# Substitutions in a minibinder against a Shinella Ada metal-binding domain-containing protein

The target was an Ada metal-binding domain-containing protein from Shinella, or possibly one domain of it.

Target sequence: MDNQDDDRLWTALTERDKGQDGVYAVASSGIYCRFGCPSRPPLRKNVRFYAAAAEASDAGYRACKRCKPDQPAARICQVRSKPDRF

Starting minibinder sequence: PSRREMARMIARAARRVRAGSWDRFYGRVENRVAREALARGISEEMFQILFYANEDLIERLWRALAAQ

Here is the predicted structure of the unmutated complex.
Amino acid sequence: MDNQDDDRLWTALTERDKGQDGVYAVASSGIYCRFGCPSRPPLRKNVRFYAAAAEASDAGYRACKRCKPDQPAARICQVRSKPDRF
Amino acid sequence: PSRREMARMIARAARRVRAGSWDRFYGRVENRVAREALARGISEEMFQILFYANEDLIERLWRALAAQ
Repeated sequence: MDNQDDDRLWTALTERDKGQDGVYAVASSGIYCRFGCPSRPPLRKNVRFYAAAAEASDAGYRACKRCKPDQPAARICQVRSKPDRF
Repeated sequence: PSRREMARMIARAARRVRAGSWDRFYGRVENRVAREALARGISEEMFQILFYANEDLIERLWRALAAQ
């Protein structure tokens, strides 16, 4: 692991850089997030960086429900508040 | 603090939150519960463990409110 890469990725996390590829995983919560996630930033000691969502998922982390890193970035999830059942 | 106690804090906060989107709802619930957790002396690390363990509850509360 390259320490310069960790420092750069941590900066991208704290700056919420949506252009940074990859995901970060948080040991304290068990969640992985996109760079740019609006949730509270984790403690740095609990963060690991992965190149893709699949790698974080393989490591046992689950997708954040806020930034939804397991879904395509182009899709905005629109909540269906009134399903057509009646 | 327990996961169940955190769930109660979340439910109380959700009843007081007004939001027009999932992201605003989540963030406002998070902020309210984080302030209460701080007042109770819950560490940031423990808050993050317990709060994010309840993401399913937060989503259910949002869906119930958005259906009104």

All structures and outcomes reported here came from computed predictions, and none was measured.

1. Tyr26Asp, in the binder's second helix, ranked far worse than the starting sequence, which remained the working design. Tyr26 had rested against target Arg66, and the mutant could not be placed on the target with confidence. Although aspartate can pair with arginine, its charge apparently did not make up for the reach and flat surface of the ring.

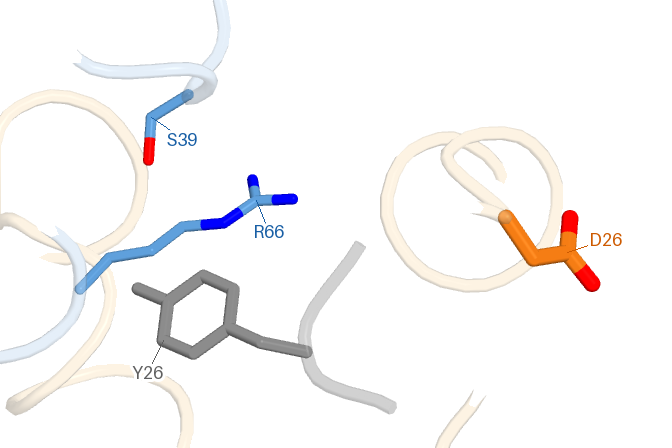
Tyr26Asp overlaid on the earlier pose, with the old side chain in gray, the new one in orange, and target Ser39 and Arg66 in blue. Here and below, any dashes link polar atoms that lie close in one sampled model; some don't hold up in repeat predictions, and the text doesn't count them.

2. With Glu44Arg, in the third helix, predicted binding was much weaker. Glu44 had formed a salt bridge with target Arg40, and no reliable complex was modelled once its charge was reversed. The substitution probably turned an attraction into a repulsion, and it was not kept.

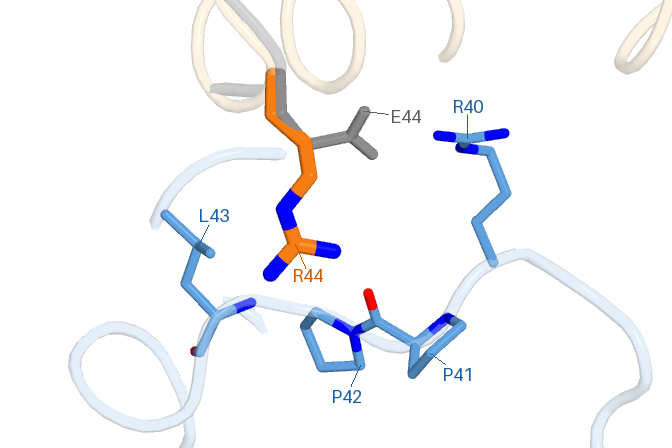
Glu44Arg overlaid on the earlier pose, beside target Arg40, Pro41, Pro42 and Leu43.

3. The Tyr26Arg mutant was expected to be a weaker binder and was set aside. It gave up the ring that lay against target Arg66, and its placement was uncertain. The penalty was smaller than with aspartate, the reverse of what charge alone would suggest, so packing surface may have mattered more than charge here.

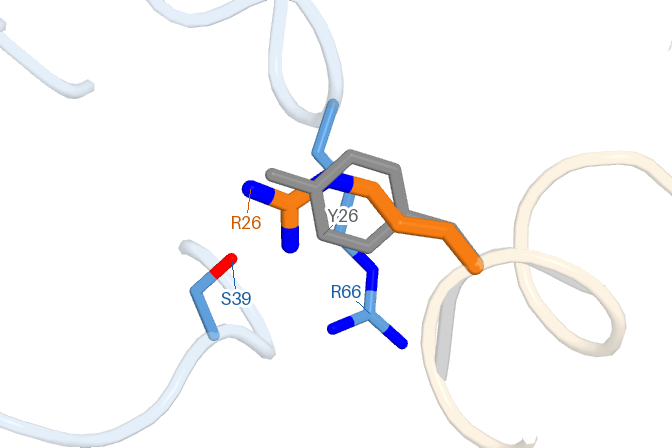
Tyr26Arg superimposed on the earlier pose, near target Ser39 and Arg66.

4. Tyr26Ile and Phe47Ala together ranked far worse than the working design. Tyr26 had leaned on target Arg66, and Phe47, in the binder's third helix, on target Arg40. Aromatic rings can lie along an arginine's flat charged group, which may explain why no dependable binding mode emerged without them. The loss could not be assigned to either substitution, and both were dropped.

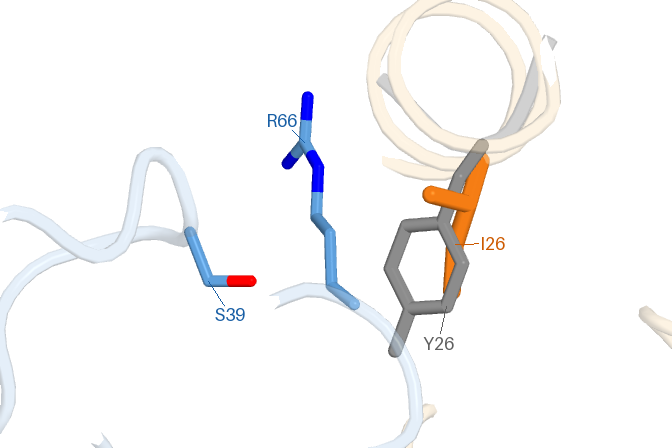
Tyr26Ile overlaid on the earlier pose, with target Ser39 and Arg66.

5. Tyr52Trp, in the third helix, was expected to reduce affinity and was not adopted. Tyr52 had nestled against target Ile31 and made a backbone hydrogen bond to target Arg62. The larger indole ring may have fitted this site poorly, although the modelled complex was too uncertain to show it.

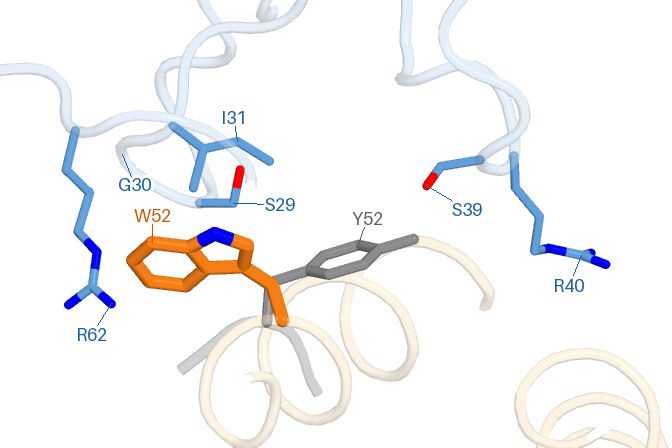
Tyr52Trp among target residues including Ser29, Ile31, Ser39 and Arg62.

6. Predicted binding was weaker with Tyr26Val, so the tyrosine stayed. The mutant had no well-defined position on the target. Valine is hydrophobic but short and branched, and it probably could not cover target Arg66 as the ring had.

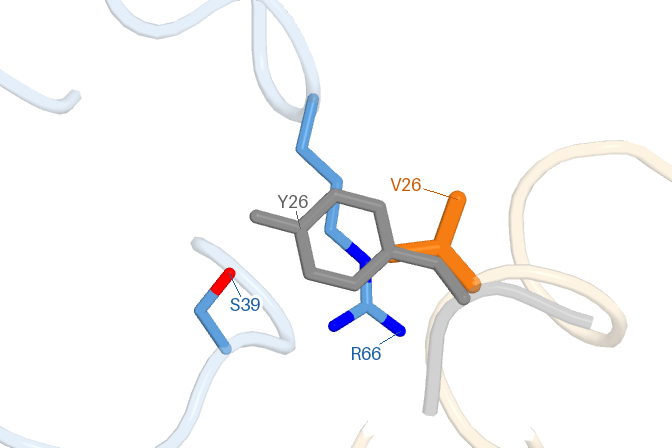
Tyr26Val beside target Ser39 and Arg66.

7. Gln48Tyr, in the third helix, ranked worse and was discarded. Gln48 had hydrogen-bonded to the backbone of target Pro41, whereas the contacts of the tyrosine could not be established. A bulky, rigid ring may have been ill suited to a site that had held a slender polar side chain.

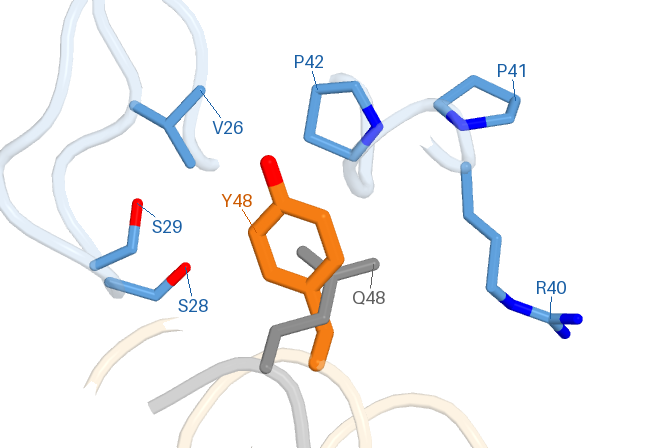
Gln48Tyr with target residues including Val26, Ser28, Pro41 and Pro42.

8. Glu30Asp, in the second helix, was expected to reduce affinity sharply and was not kept. Glu30 had lain against target Arg40 while forming a salt bridge with target Arg66, and the mutant yielded no trustworthy complex. Because aspartate keeps the charge but is one methylene shorter, reach appeared to matter at this position.

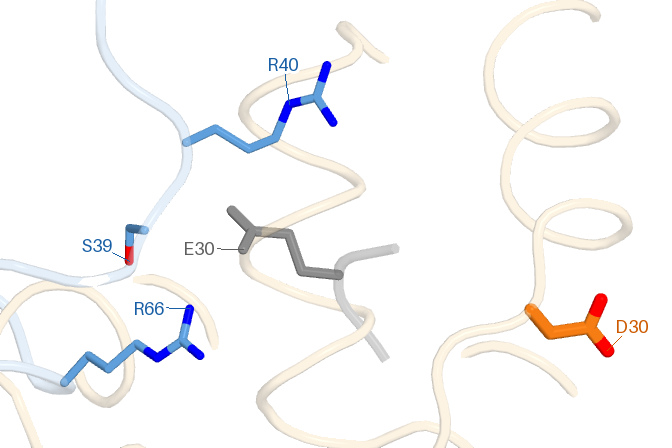
Glu30Asp superimposed on the earlier pose, near target Ser39, Arg40 and Arg66.

9. Tyr52His with Glu55Asp, both in the third helix, left predicted binding about the same, and the working design was retained. His52 preserved the packing against target Ile31 and the backbone hydrogen bond to target Arg62, and also touched target Ser29. Glu55 had formed a salt bridge with target Arg62, and had both packed against target Lys65 and hydrogen-bonded to its backbone. The shorter Asp55 only grazed that lysine. Either both substitutions were tolerated, or a gain from one offset a loss from the other.

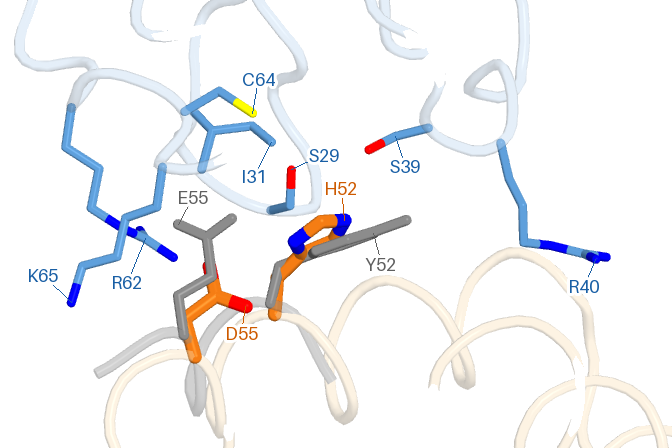
Tyr52His and Glu55Asp with target residues including Ser29, Ile31, Arg62 and Lys65.

10. Ala64Glu, near the end of the third helix, ranked better, and this mutant became the working design. Neither residue made a persistent contact with the target, so the contacts did not explain the gain. One possibility was that added negative charge suited a target site rich in arginine and lysine, even from a distance.

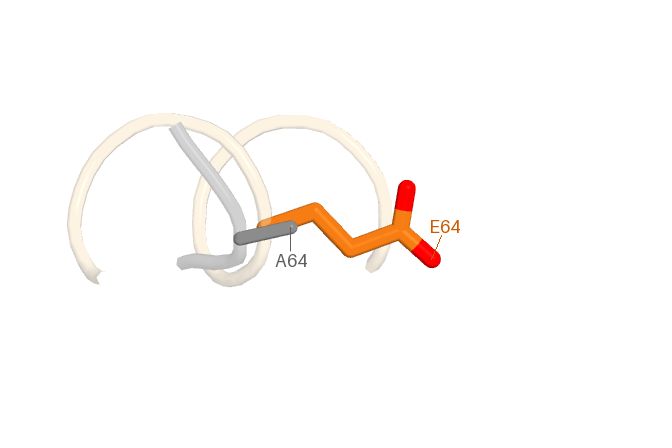
Ala64Glu, with no target residue near enough to be drawn.

11. Adding Glu55Gln gave weaker predicted binding, and the glutamate was retained. Gln55 still packed against target Lys65 and hydrogen-bonded to its backbone, but the salt bridge to target Arg62 was gone. New packing of Gln55 against target Cys64, and of binder Tyr52 against target Ser39, did not compensate. Since the two side chains are similar in size, the missing charge was the likely cause. The earlier Asp55 had also lacked the bridge but had kept that charge.

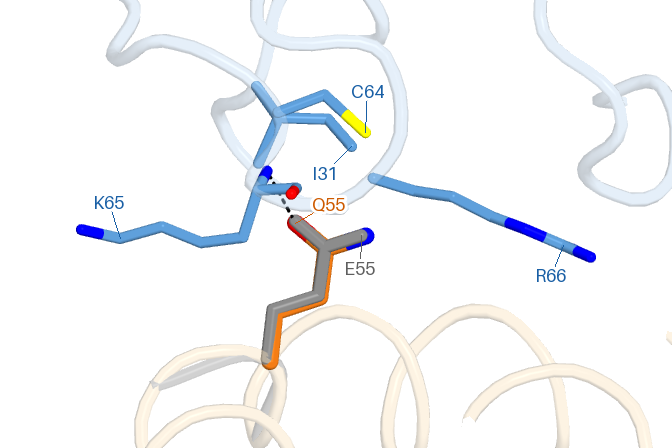
Glu55Gln with the old binder overlaid on the new pose, near target Ile31, Cys64, Lys65 and Arg66.

12. The mutant carrying Glu44Leu and Asp56Gln, both in the third helix, was expected to be a much weaker binder and was rejected. Glu44 had formed a salt bridge with target Arg40, and Asp56 with target Lys65. Neutral side chains cannot make such pairs, a plausible reason why no confident arrangement was found, although the share of each substitution was unknown.

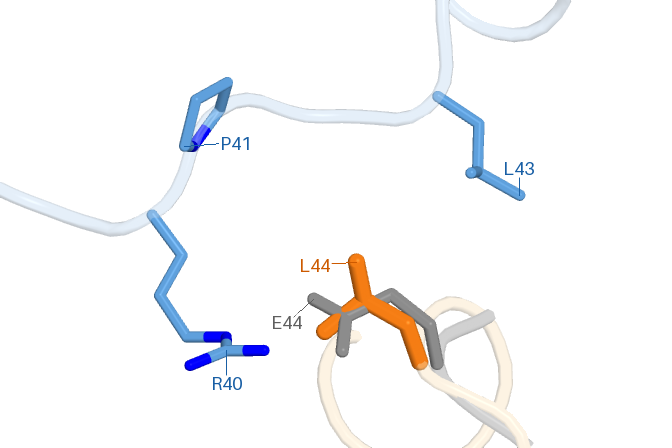
Glu44Leu overlaid on the earlier pose, beside target Arg40, Pro41 and Leu43.

13. Gln48His ranked worse and was not carried forward. The model was too uncertain to show whether anything replaced the glutamine's hydrogen bond to the backbone of target Pro41. Taken with the tyrosine result, this suggested that rings fitted the position poorly, even when capable of hydrogen bonding.

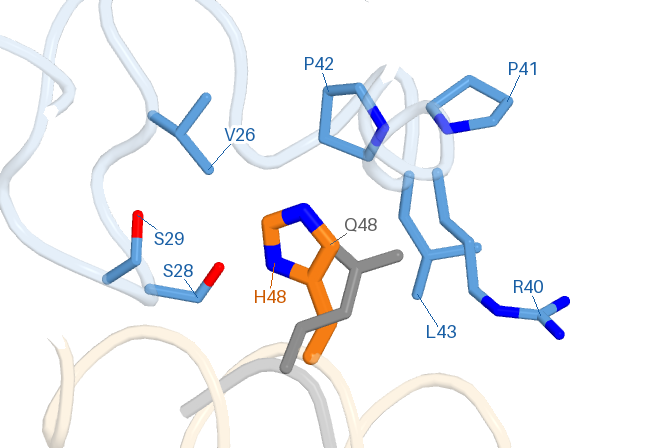
Gln48His among target residues including Ser28, Pro41, Pro42 and Leu43.

14. Gln48Glu was expected to enhance affinity greatly, and it joined Ala64Glu in the working design. In place of the bond to target Pro41, Glu48 hydrogen-bonded to the target's Ser28, Asn46 and Leu43 backbone, and rested against target Pro42. Binder Glu44 also gained packing against target Leu43. Glutamate has nearly the shape of glutamine, but both atoms at its tip accept hydrogen bonds, which probably suited this cluster of donors.

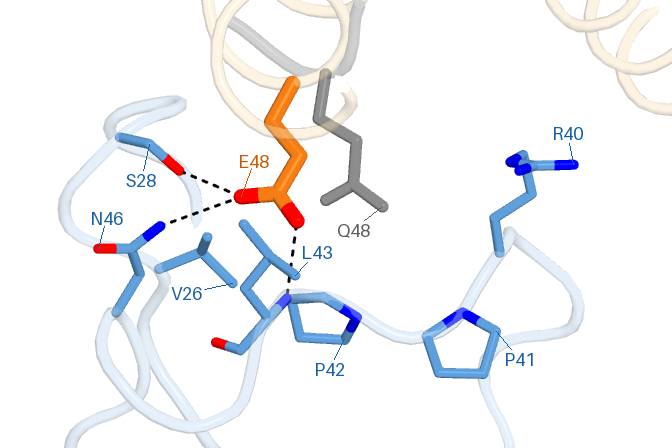
Gln48Glu with target residues including Ser28, Pro41, Pro42, Leu43 and Asn46.

15. With Glu5Ala in the first helix and Phe51Trp in the third, predicted binding was much stronger, and both entered the working design. Neither position touched the target consistently, before or after. The binder shifted, however, and its Glu45 gained a hydrogen bond to target Asn46. Binder Glu30 lost its packing against target Ser39 and its hydrogen bond to the backbone of target Arg40, and binder Phe47 no longer lay against that arginine. These exchanges did not clearly account for so large a gain, and neither substitution could be credited alone.

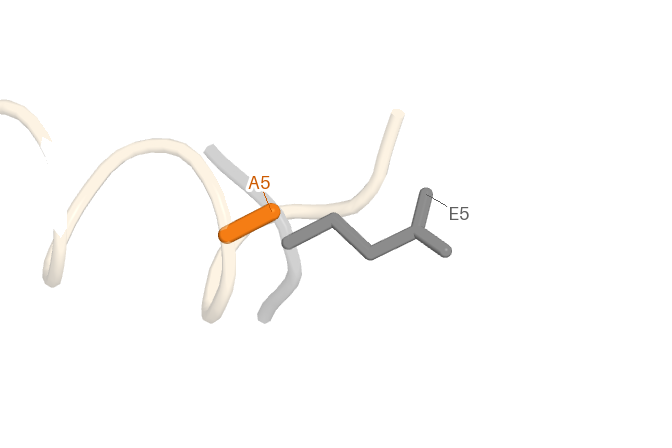
Glu5Ala, with no target residue close enough to appear.

16. Glu55Lys ranked far worse, leaving the working design unchanged. Glu55 had packed against target Arg62 and Lys65, forming a salt bridge with the former and a hydrogen bond to the backbone of the latter. The mutant could not be positioned reliably. Lysine was probably repelled by these basic neighbors, consistent with the milder penalty for neutral glutamine.

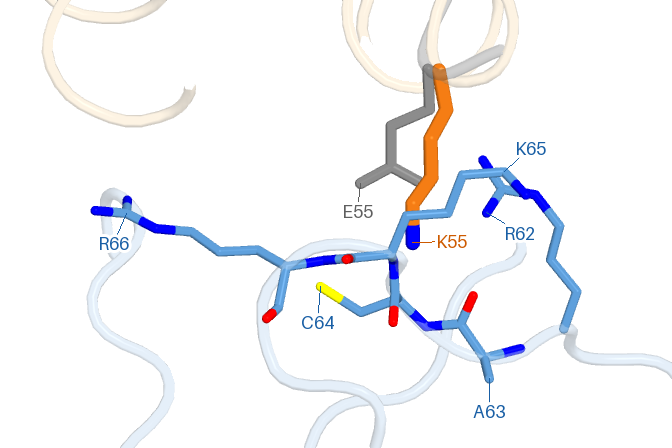
Glu55Lys superimposed on the earlier pose, beside target Arg62, Ala63, Cys64, Lys65 and Arg66.

The best design overall was mutant 15, which carried Glu5Ala, Gln48Glu, Phe51Trp and Ala64Glu. It ranked far better than the starting sequence, and its interface was predicted with confidence.

Final sequence: PSRRAMARMIARAARRVRAGSWDRFYGRVENRVAREALARGISEEMFEILWYANEDLIERLWRELAAQ

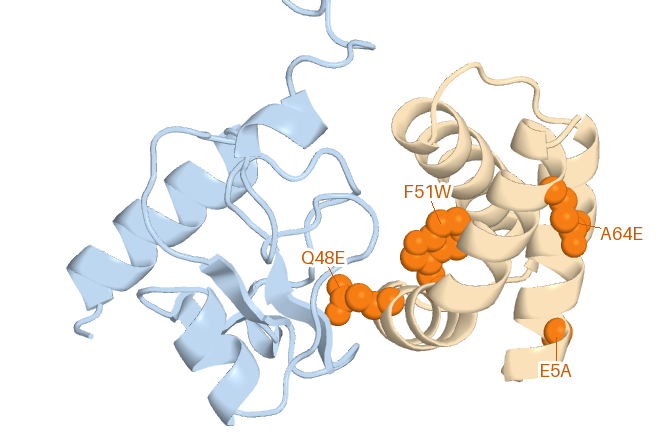
The whole final complex, with the target in pale blue, the binder in pale orange and the side chains that differ from the start as orange spheres.

Overall, the predictions favored a binder whose second and third helices presented acidic side chains to the target's arginines and lysines. Glutamate was preferred at binder position 48, facing the donors of target Ser28, Leu43 and Asn46; at position 30, where it reached target Arg66; and at position 44, near target Arg40 and Leu43. Position 55 favored an acid beside target Arg62 and Lys65. In the final model, binder Glu45 also paired with target Lys45, and binder Asp23 with target Arg66, while binder Asp56 and Glu59 paired with target Lys65, though none of these was varied alone.

Aromatic packing complemented the charges, with binder Tyr26 against target Arg66, the untested binder Trp22 against target Lys65, and a moderately sized ring at position 52 against target Ile31. Away from direct contact, the predictions favored binder Glu64 and the combination of Ala5 with Trp51. They disfavored replacing the ring at position 26 with a nonaromatic side chain, shortening Glu30, placing rings at 48 or tryptophan at 52, neutralizing 55, and introducing positive charge at 44 or 55.